Researcher: The target is a PRC-barrel domain containing protein, or possibly one domain of it: MAHTQPPIRYAPAVGELVWDRAGKRVGEVMDDQWSRYQLRLPGGGIEWHAAPADIRPATRAEVLAARVAAANAESRRRDGHR

Our starting design is an 83-residue minibinder: SRIEELQKRFAEIREKASESKRKFVDRALEFLERLKKIKRPSFIKNQILDSLEELLENIDAPDEELERGAGIIERMVNQLEAQ

Computed backbone of the complex, before any changes:
């Protein structure tokens, strides 16, 4: 067994939160098609795609920040209708 | 322009496509016309064009796969138009 590290290949499941190096943001995996991952901002909003080479697991700090940002954006949408 | 290049490529494929594949080509052409109306530069517009290119390159895929791809594209176009 040559591997003492996590697997080289990273293949997140739908619903997993990832960091997109190219977009510099956390995304939730919505789908994978044609060798790309379809990502969406946590809490809804824009979707974009990322190459597998550009994503990694989001850190706990990144996940927390993304969830706070999603909660703030939701509050803004409700308040902005005033 | 990338939009015009893709329009030409989809039109060329349309001439040879089966009836079932032509519906996907026609949807893609409609998406391209909608994108033309959005003048502002956008990272998302480029992403939509990437996905349209993948649809073009995979036009012979099973219809279920094409529907999945077209659905993603439609959501992204709707999202861009709503901004």
């Amino acid at each position: 067994m040559a591997h003492t590290q996590p697997p080289i290949r990273y293949a997140p499941a739908v619903g997993e939160l990832v960091w997109d190096r190219a977009g510099k943001r956390v995304g939730e995996v919505m789908d994978d098609q044609w060798s790309r991952y379809q990502l969406r901002l946590p809490g809804g909003g824009i979707e974009w795609h990322a190459a597998p080479a550009d994503i990694r697991p989001a850190t706990r700090a990144e996940v927390l920040a993304a969830r706070v940002a999603a909660a703030n954006a939701e509050s803004r949408r409700r308040d902005g209708h005033r | 322009s990338r939009i015009e290049e893709l329009q030409k490529r989809f039109a060329e494929i349309r001439e040879k496509a089966s009836e079932s594949k032509r519906k996907f080509v026609d949807r893609a052409l409609e998406f391209l016309e909608r994108l033309k109306k959005i003048k502002r530069p956008s990272f998302i517009k480029n992403q939509i064009l990437d996905s349209l290119e993948e649809l073009l390159e995979n036009i012979d895929a099973p219809d279920e796969e094409l529907e999945r791809g077209a659905g993603i594209i439609e959501r992204m176009v709707n999202q861009l138009e709503a901004q």

How does it sit?

Modeller: Every structure and outcome here is a computed prediction, with no laboratory measurement behind it. The binder's third and fourth helices lie against the target's strands and loops. Helix 3 meets target W34, R36, W48 and H49, while helix 4 reaches D31 through W34, Q38, I46 and E47.

Researcher: What does the variant E65D/Q83H do? Binder E65 hydrogen-bonds to target Q33 and W34 and rests against W34; terminal Q83 grazes target I46.

Modeller: It is predicted to weaken binding. D65 keeps only the backbone bond to Q33, perhaps being too short for W34. H83 finds no steady partner, and binder F43 leaves target W48.

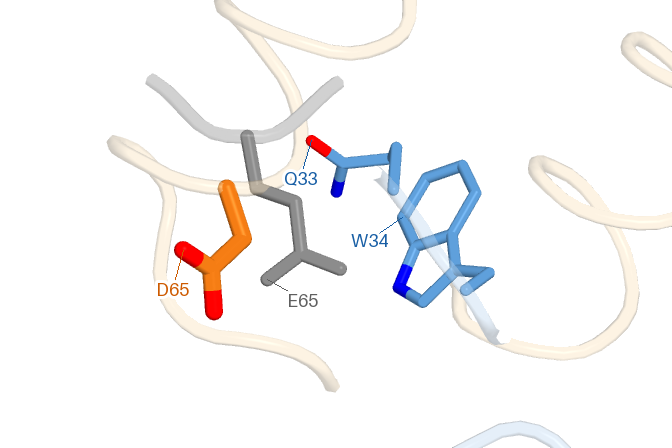
E65D near target Q33 and W34, with the old side chain gray, the new one orange and target residues blue. Dashes in these pictures mark polar contacts in a single prediction; the discussion ignores those that don't recur across predictions.

Researcher: And Q47E/E65P? Binder Q47, on helix 3, lies against target W48 and H49 and makes backbone hydrogen bonds with H49.

Modeller: That is a far poorer predicted binder, with no reliable placement. Glutamate lacks glutamine's side-chain hydrogen-bond donor, and proline may disturb helix 4; either could be responsible.

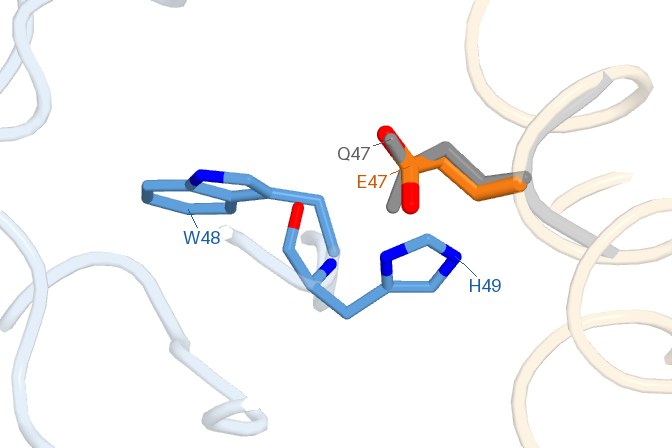
Q47E near target W48 and H49, overlaid on the earlier pose.

Researcher: What about Q47T alone, at that same H49 contact?

Modeller: It comes out far behind in the prediction, and its position is uncertain. Threonine is probably too short to reach the H49 backbone.

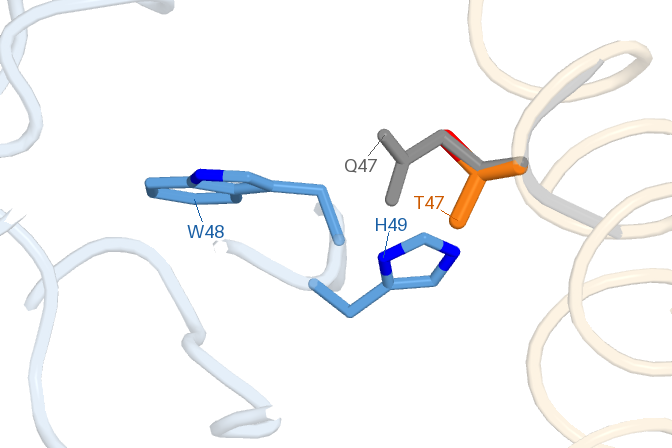
Q47T near target W48 and H49, overlaid on the earlier pose.

Researcher: Binder R75, on helix 4, forms a salt bridge with target E47. How does R75M fare?

Modeller: It is less likely to bind, by the model, which cannot place it with confidence. Methionine is long but uncharged, so losing the ion pair is the likely cost.

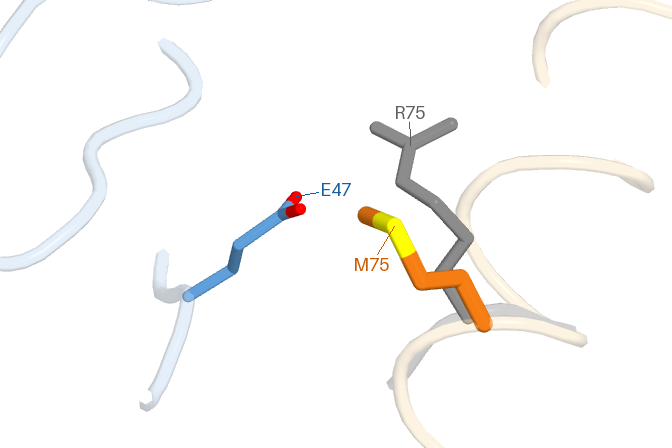
R75M near target E47, overlaid on the earlier pose.

Researcher: Take L55D/Q83E. Binder L55 rests on target W34, and Q83 brushes I46.

Modeller: Predicted binding weakens sharply, and no dependable pose emerges. A carboxylate probably suits the tryptophan ring less than leucine does, though the two substitutions aren't separated.

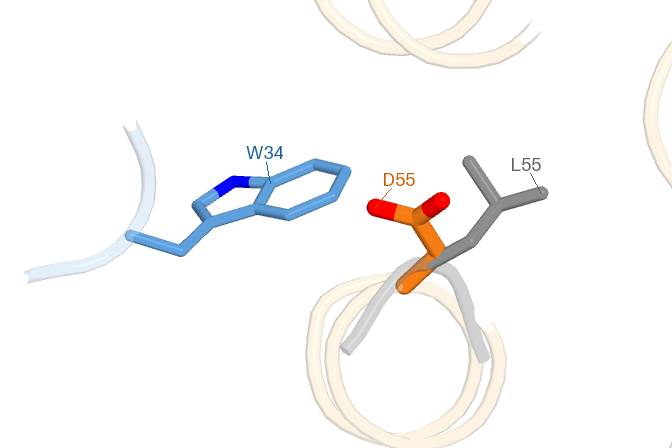
L55D near target W34, overlaid on the earlier pose.

Researcher: Suppose Q47H replaces the glutamine beside target W48 and H49.

Modeller: The variant falls far behind in the prediction, without a settled arrangement. Histidine can hydrogen-bond, but its ring may not reproduce the amide's geometry.

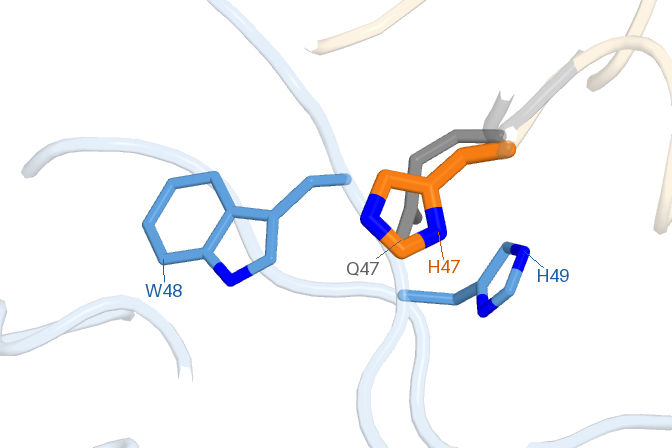
Q47H near target W48 and H49, overlaid on the earlier pose.

Researcher: How about D50E/E54D on helix 3? Binder D50 touches target H49; E54 lies against W34 and R36 and salt-bridges to R36.

Modeller: The modelled interface improves, making this the current lead. The longer E50 adds a salt bridge to R36 and a hydrogen bond to H49, while D54 keeps its position's contacts. Binder L66 gains W34, and M76 loses target E47. Two acids sharing one arginine may explain the gain, though neither substitution is isolated.

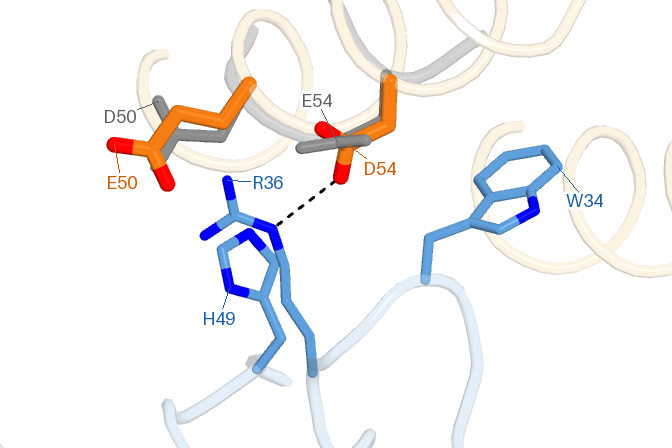
D50E/E54D near target W34, R36 and H49.

Researcher: With binder E50 now bridging target R36 and H49, what does E50R do?

Modeller: It is predicted to weaken binding greatly, leaving the docking uncertain. Reversing the charge presumably turns attraction to R36 into repulsion.

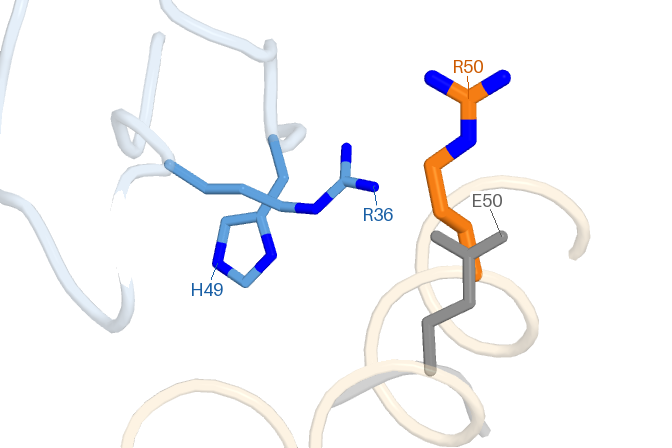
E50R near target R36 and H49.

Researcher: And R75Q, at the salt bridge with target E47?

Modeller: It is much less likely to bind, by the model, and has no trustworthy pose. Neither methionine nor glutamine substitutes well, suggesting that the positive charge matters.

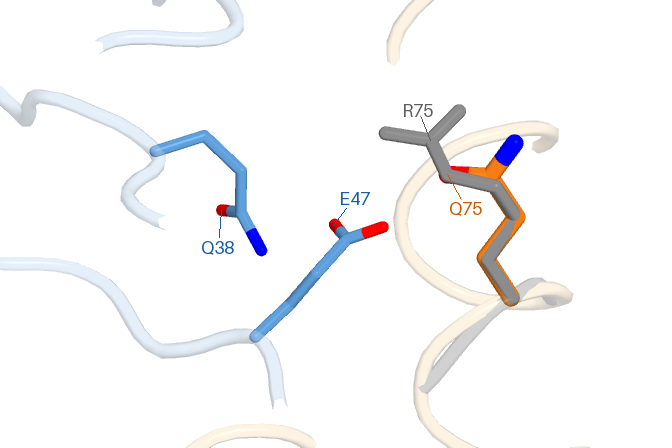
R75Q near target Q38 and E47, overlaid on the earlier pose.

Researcher: Binder R68, on helix 4, pairs with target D31, hydrogen-bonds to the D32 backbone and touches Q33. What of R68L?

Modeller: A far poorer predicted binder results, with its placement unresolved. Leucine offers neither charge nor side-chain hydrogen bonds, which this acidic patch probably needs.

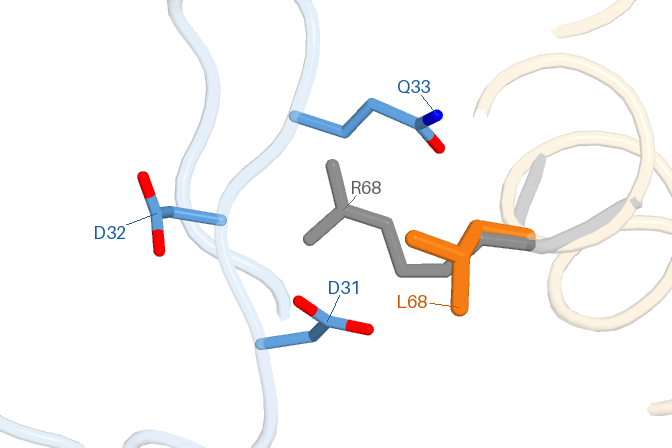
R68L near target D31, D32 and Q33, overlaid on the earlier pose.

Researcher: Binder N58 and L66 both rest on target W34. How does N58Y/L66M compare?

Modeller: It comes out behind the current lead in the prediction. Both new residues still touch W34, but binder E65 stops packing there. Crowding around the ring is one possibility.

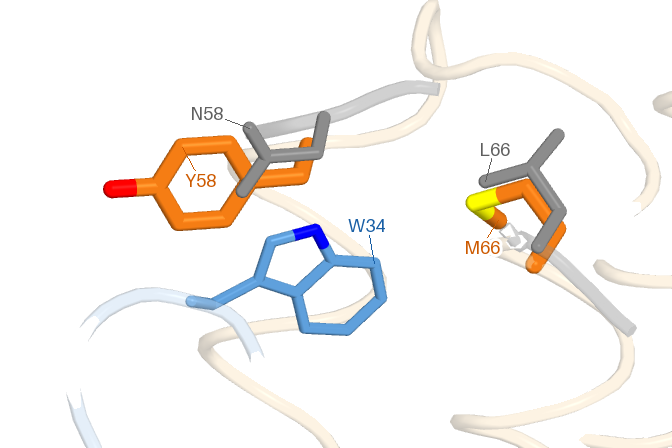
N58Y/L66M near target W34.

Researcher: What if Q47Y puts a tyrosine at the contact with target W48 and H49?

Modeller: Predicted binding weakens greatly, and the model settles on no clear pose. As with threonine and histidine, the amide's fit to the H49 backbone is probably missed.

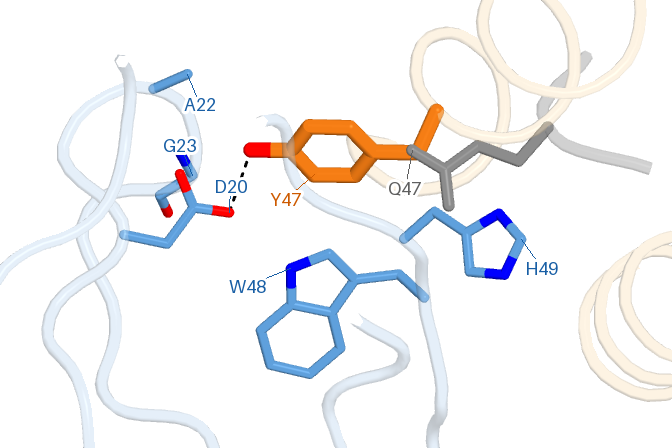
Q47Y near target A22, G23, W48 and H49.

Researcher: Binder I72, on helix 4, now lies against target D31 and Q38. What happens with I72F?

Modeller: It is predicted to strengthen binding and becomes the current lead. F72 gives up D31, keeps Q38 and reaches W48 and H49. Its larger ring likely fills space beside those aromatic residues.

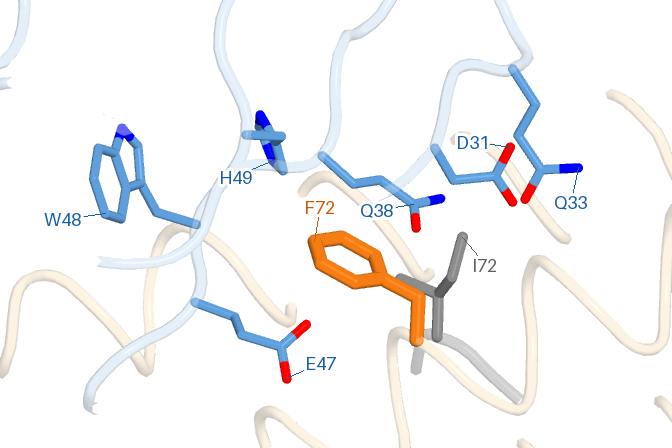
I72F near target D31, Q38, W48 and H49.

Researcher: And E65L, replacing the glutamate that bonds to target Q33 and W34?

Modeller: The prediction is essentially unchanged, so the current lead stays. L65 retains only the backbone bond to Q33, suggesting that the W34 contacts are dispensable here. That also casts doubt on their loss explaining the earlier setbacks.

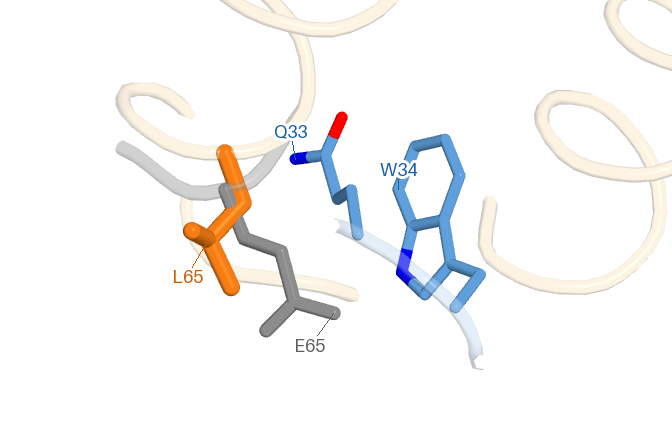
E65L near target Q33 and W34.

Researcher: Consider D54E/F72L. Binder D54 contacts target W34 and R36, and F72 spans Q38, W48 and H49.

Modeller: The modelled interface deteriorates markedly. E54 keeps W34 and the salt bridge but no longer packs against R36. L72 touches Q33 and Q38, missing both aromatic residues. That loss may matter, but either substitution could contribute.

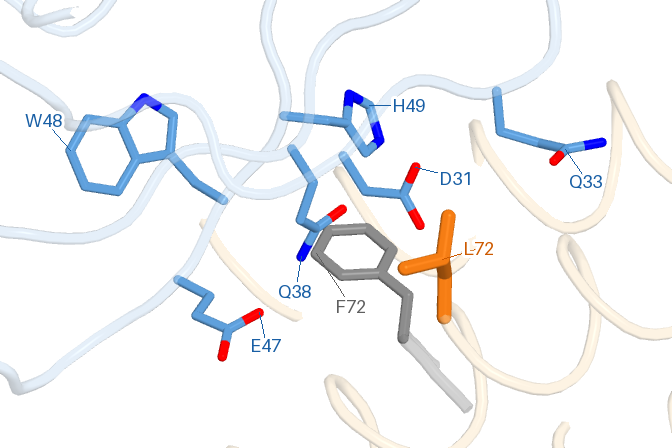
F72L near target Q33, Q38, W48 and H49.

Researcher: Binder F43, on helix 3, leans on target W48. What does F43R give?

Modeller: A better predicted binder, which becomes the current lead. R43 leaves W48 and only skims target A22 and G23, so the contacts don't explain the gain.

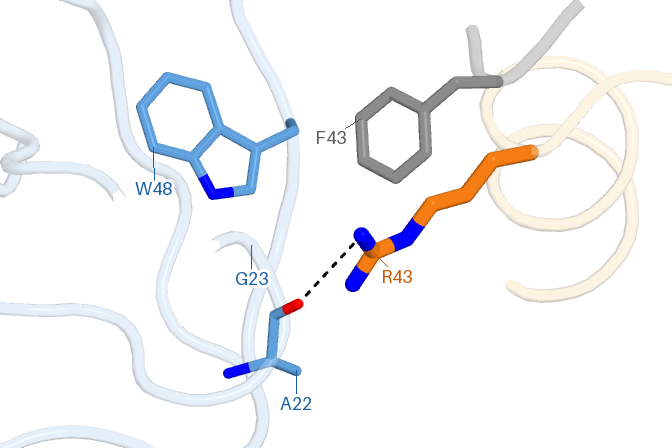
F43R near target A22, G23 and W48.

Researcher: How about Q47R/E65K? Binder Q47 still bonds to target H49, and E65 to Q33 and W34.

Modeller: It lands far behind in the prediction, with no convincing placement. Given the other variants, losing Q47 is the likelier cause, although the charge reversal at 65 may contribute.

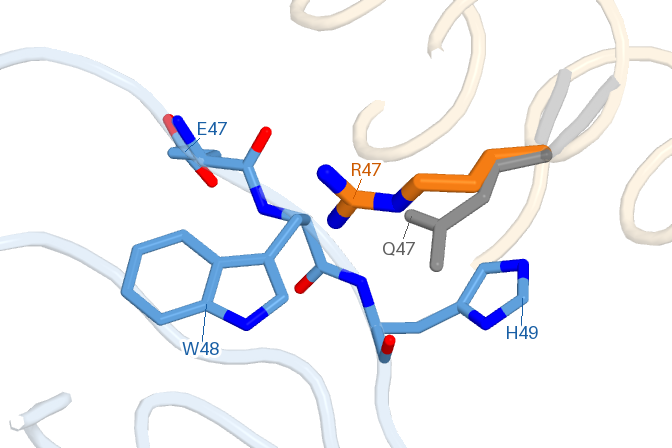
Q47R near target E47, W48 and H49, overlaid on the earlier pose.

Researcher: And N58L/F72L, where binder N58 touches target W34 and F72 meets Q38, W48 and H49?

Modeller: This is much less likely to bind, by the model, and its pose is doubtful. Both variants carrying F72L fare badly, hinting that the ring matters, but neither isolates it.

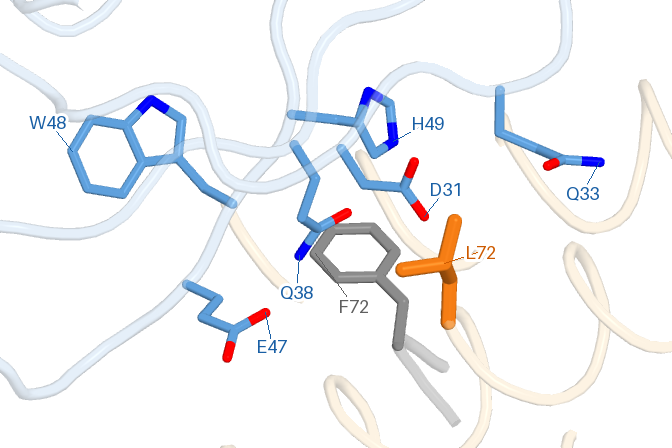
F72L near target Q38, W48 and H49.

Researcher: What about E50D/F72S? Binder E50 holds target R36 and H49, and F72 covers Q38, W48 and H49.

Modeller: The modelled interface deteriorates severely. D50 scarcely reaches R36, while S72 hydrogen-bonds to D31 and Q38. Binder I44 picks up W48 and M76 picks up Q38 and H49, but Q47 loses a backbone bond to H49 and E65 stops packing on Q33. The shorter side chains probably let the interface shift.

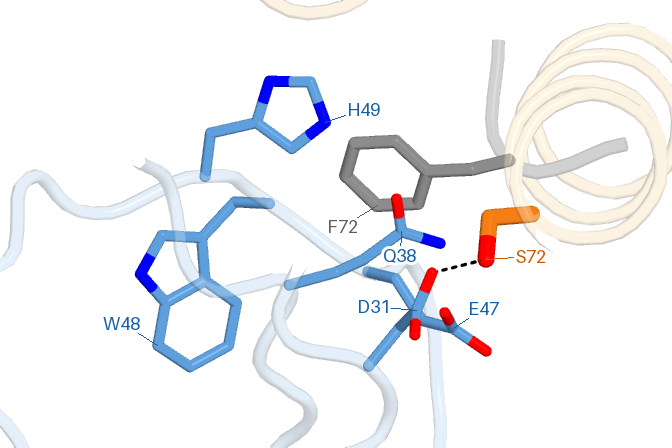
F72S near target D31, Q38, W48 and H49.

Researcher: Which design is best overall?

Modeller: The one carrying F43R/D50E/E54D/I72F, a far better predicted binder than the start, with a confidently modelled interface: SRIEELQKRFAEIREKASESKRKFVDRALEFLERLKKIKRPSRIKNQILESLEDLLENIDAPDEELERGAGFIERMVNQLEAQ

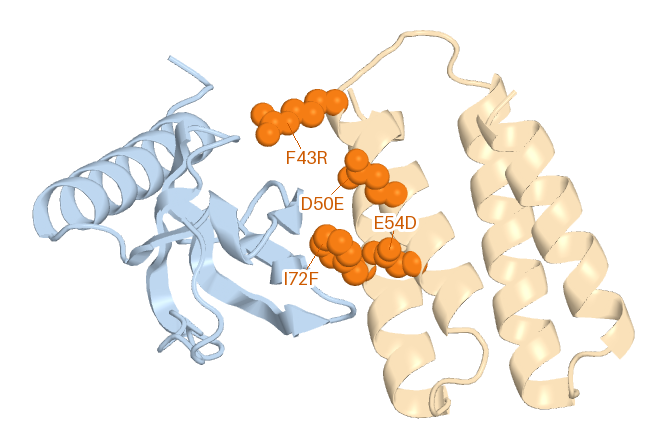
The final complex, with the target pale blue, the binder pale orange and side chains that differ from the start as orange spheres.

Researcher: So what does this target want from a binder?

Modeller: On helix 3, the predictions favor glutamine at 47 for the target's H49 backbone, and glutamate at 50 with aspartate at 54 around target R36. On helix 4, they favor arginines at 68 and 75 for target D31 and E47, and phenylalanine at 72 against Q38, W48 and H49. Binder L55, N58 and L66 surround target W34, and Q79 contacts I46 and E47. Position 65 tolerates leucine, and arginine is preferred over phenylalanine at 43 for unclear reasons.

The predictions argue against replacing Q47, putting a positive charge at 50 or neutralizing R68 or R75. With less certainty, since those substitutions come in pairs, they also disfavor a smaller residue at 72 and an acid at 55.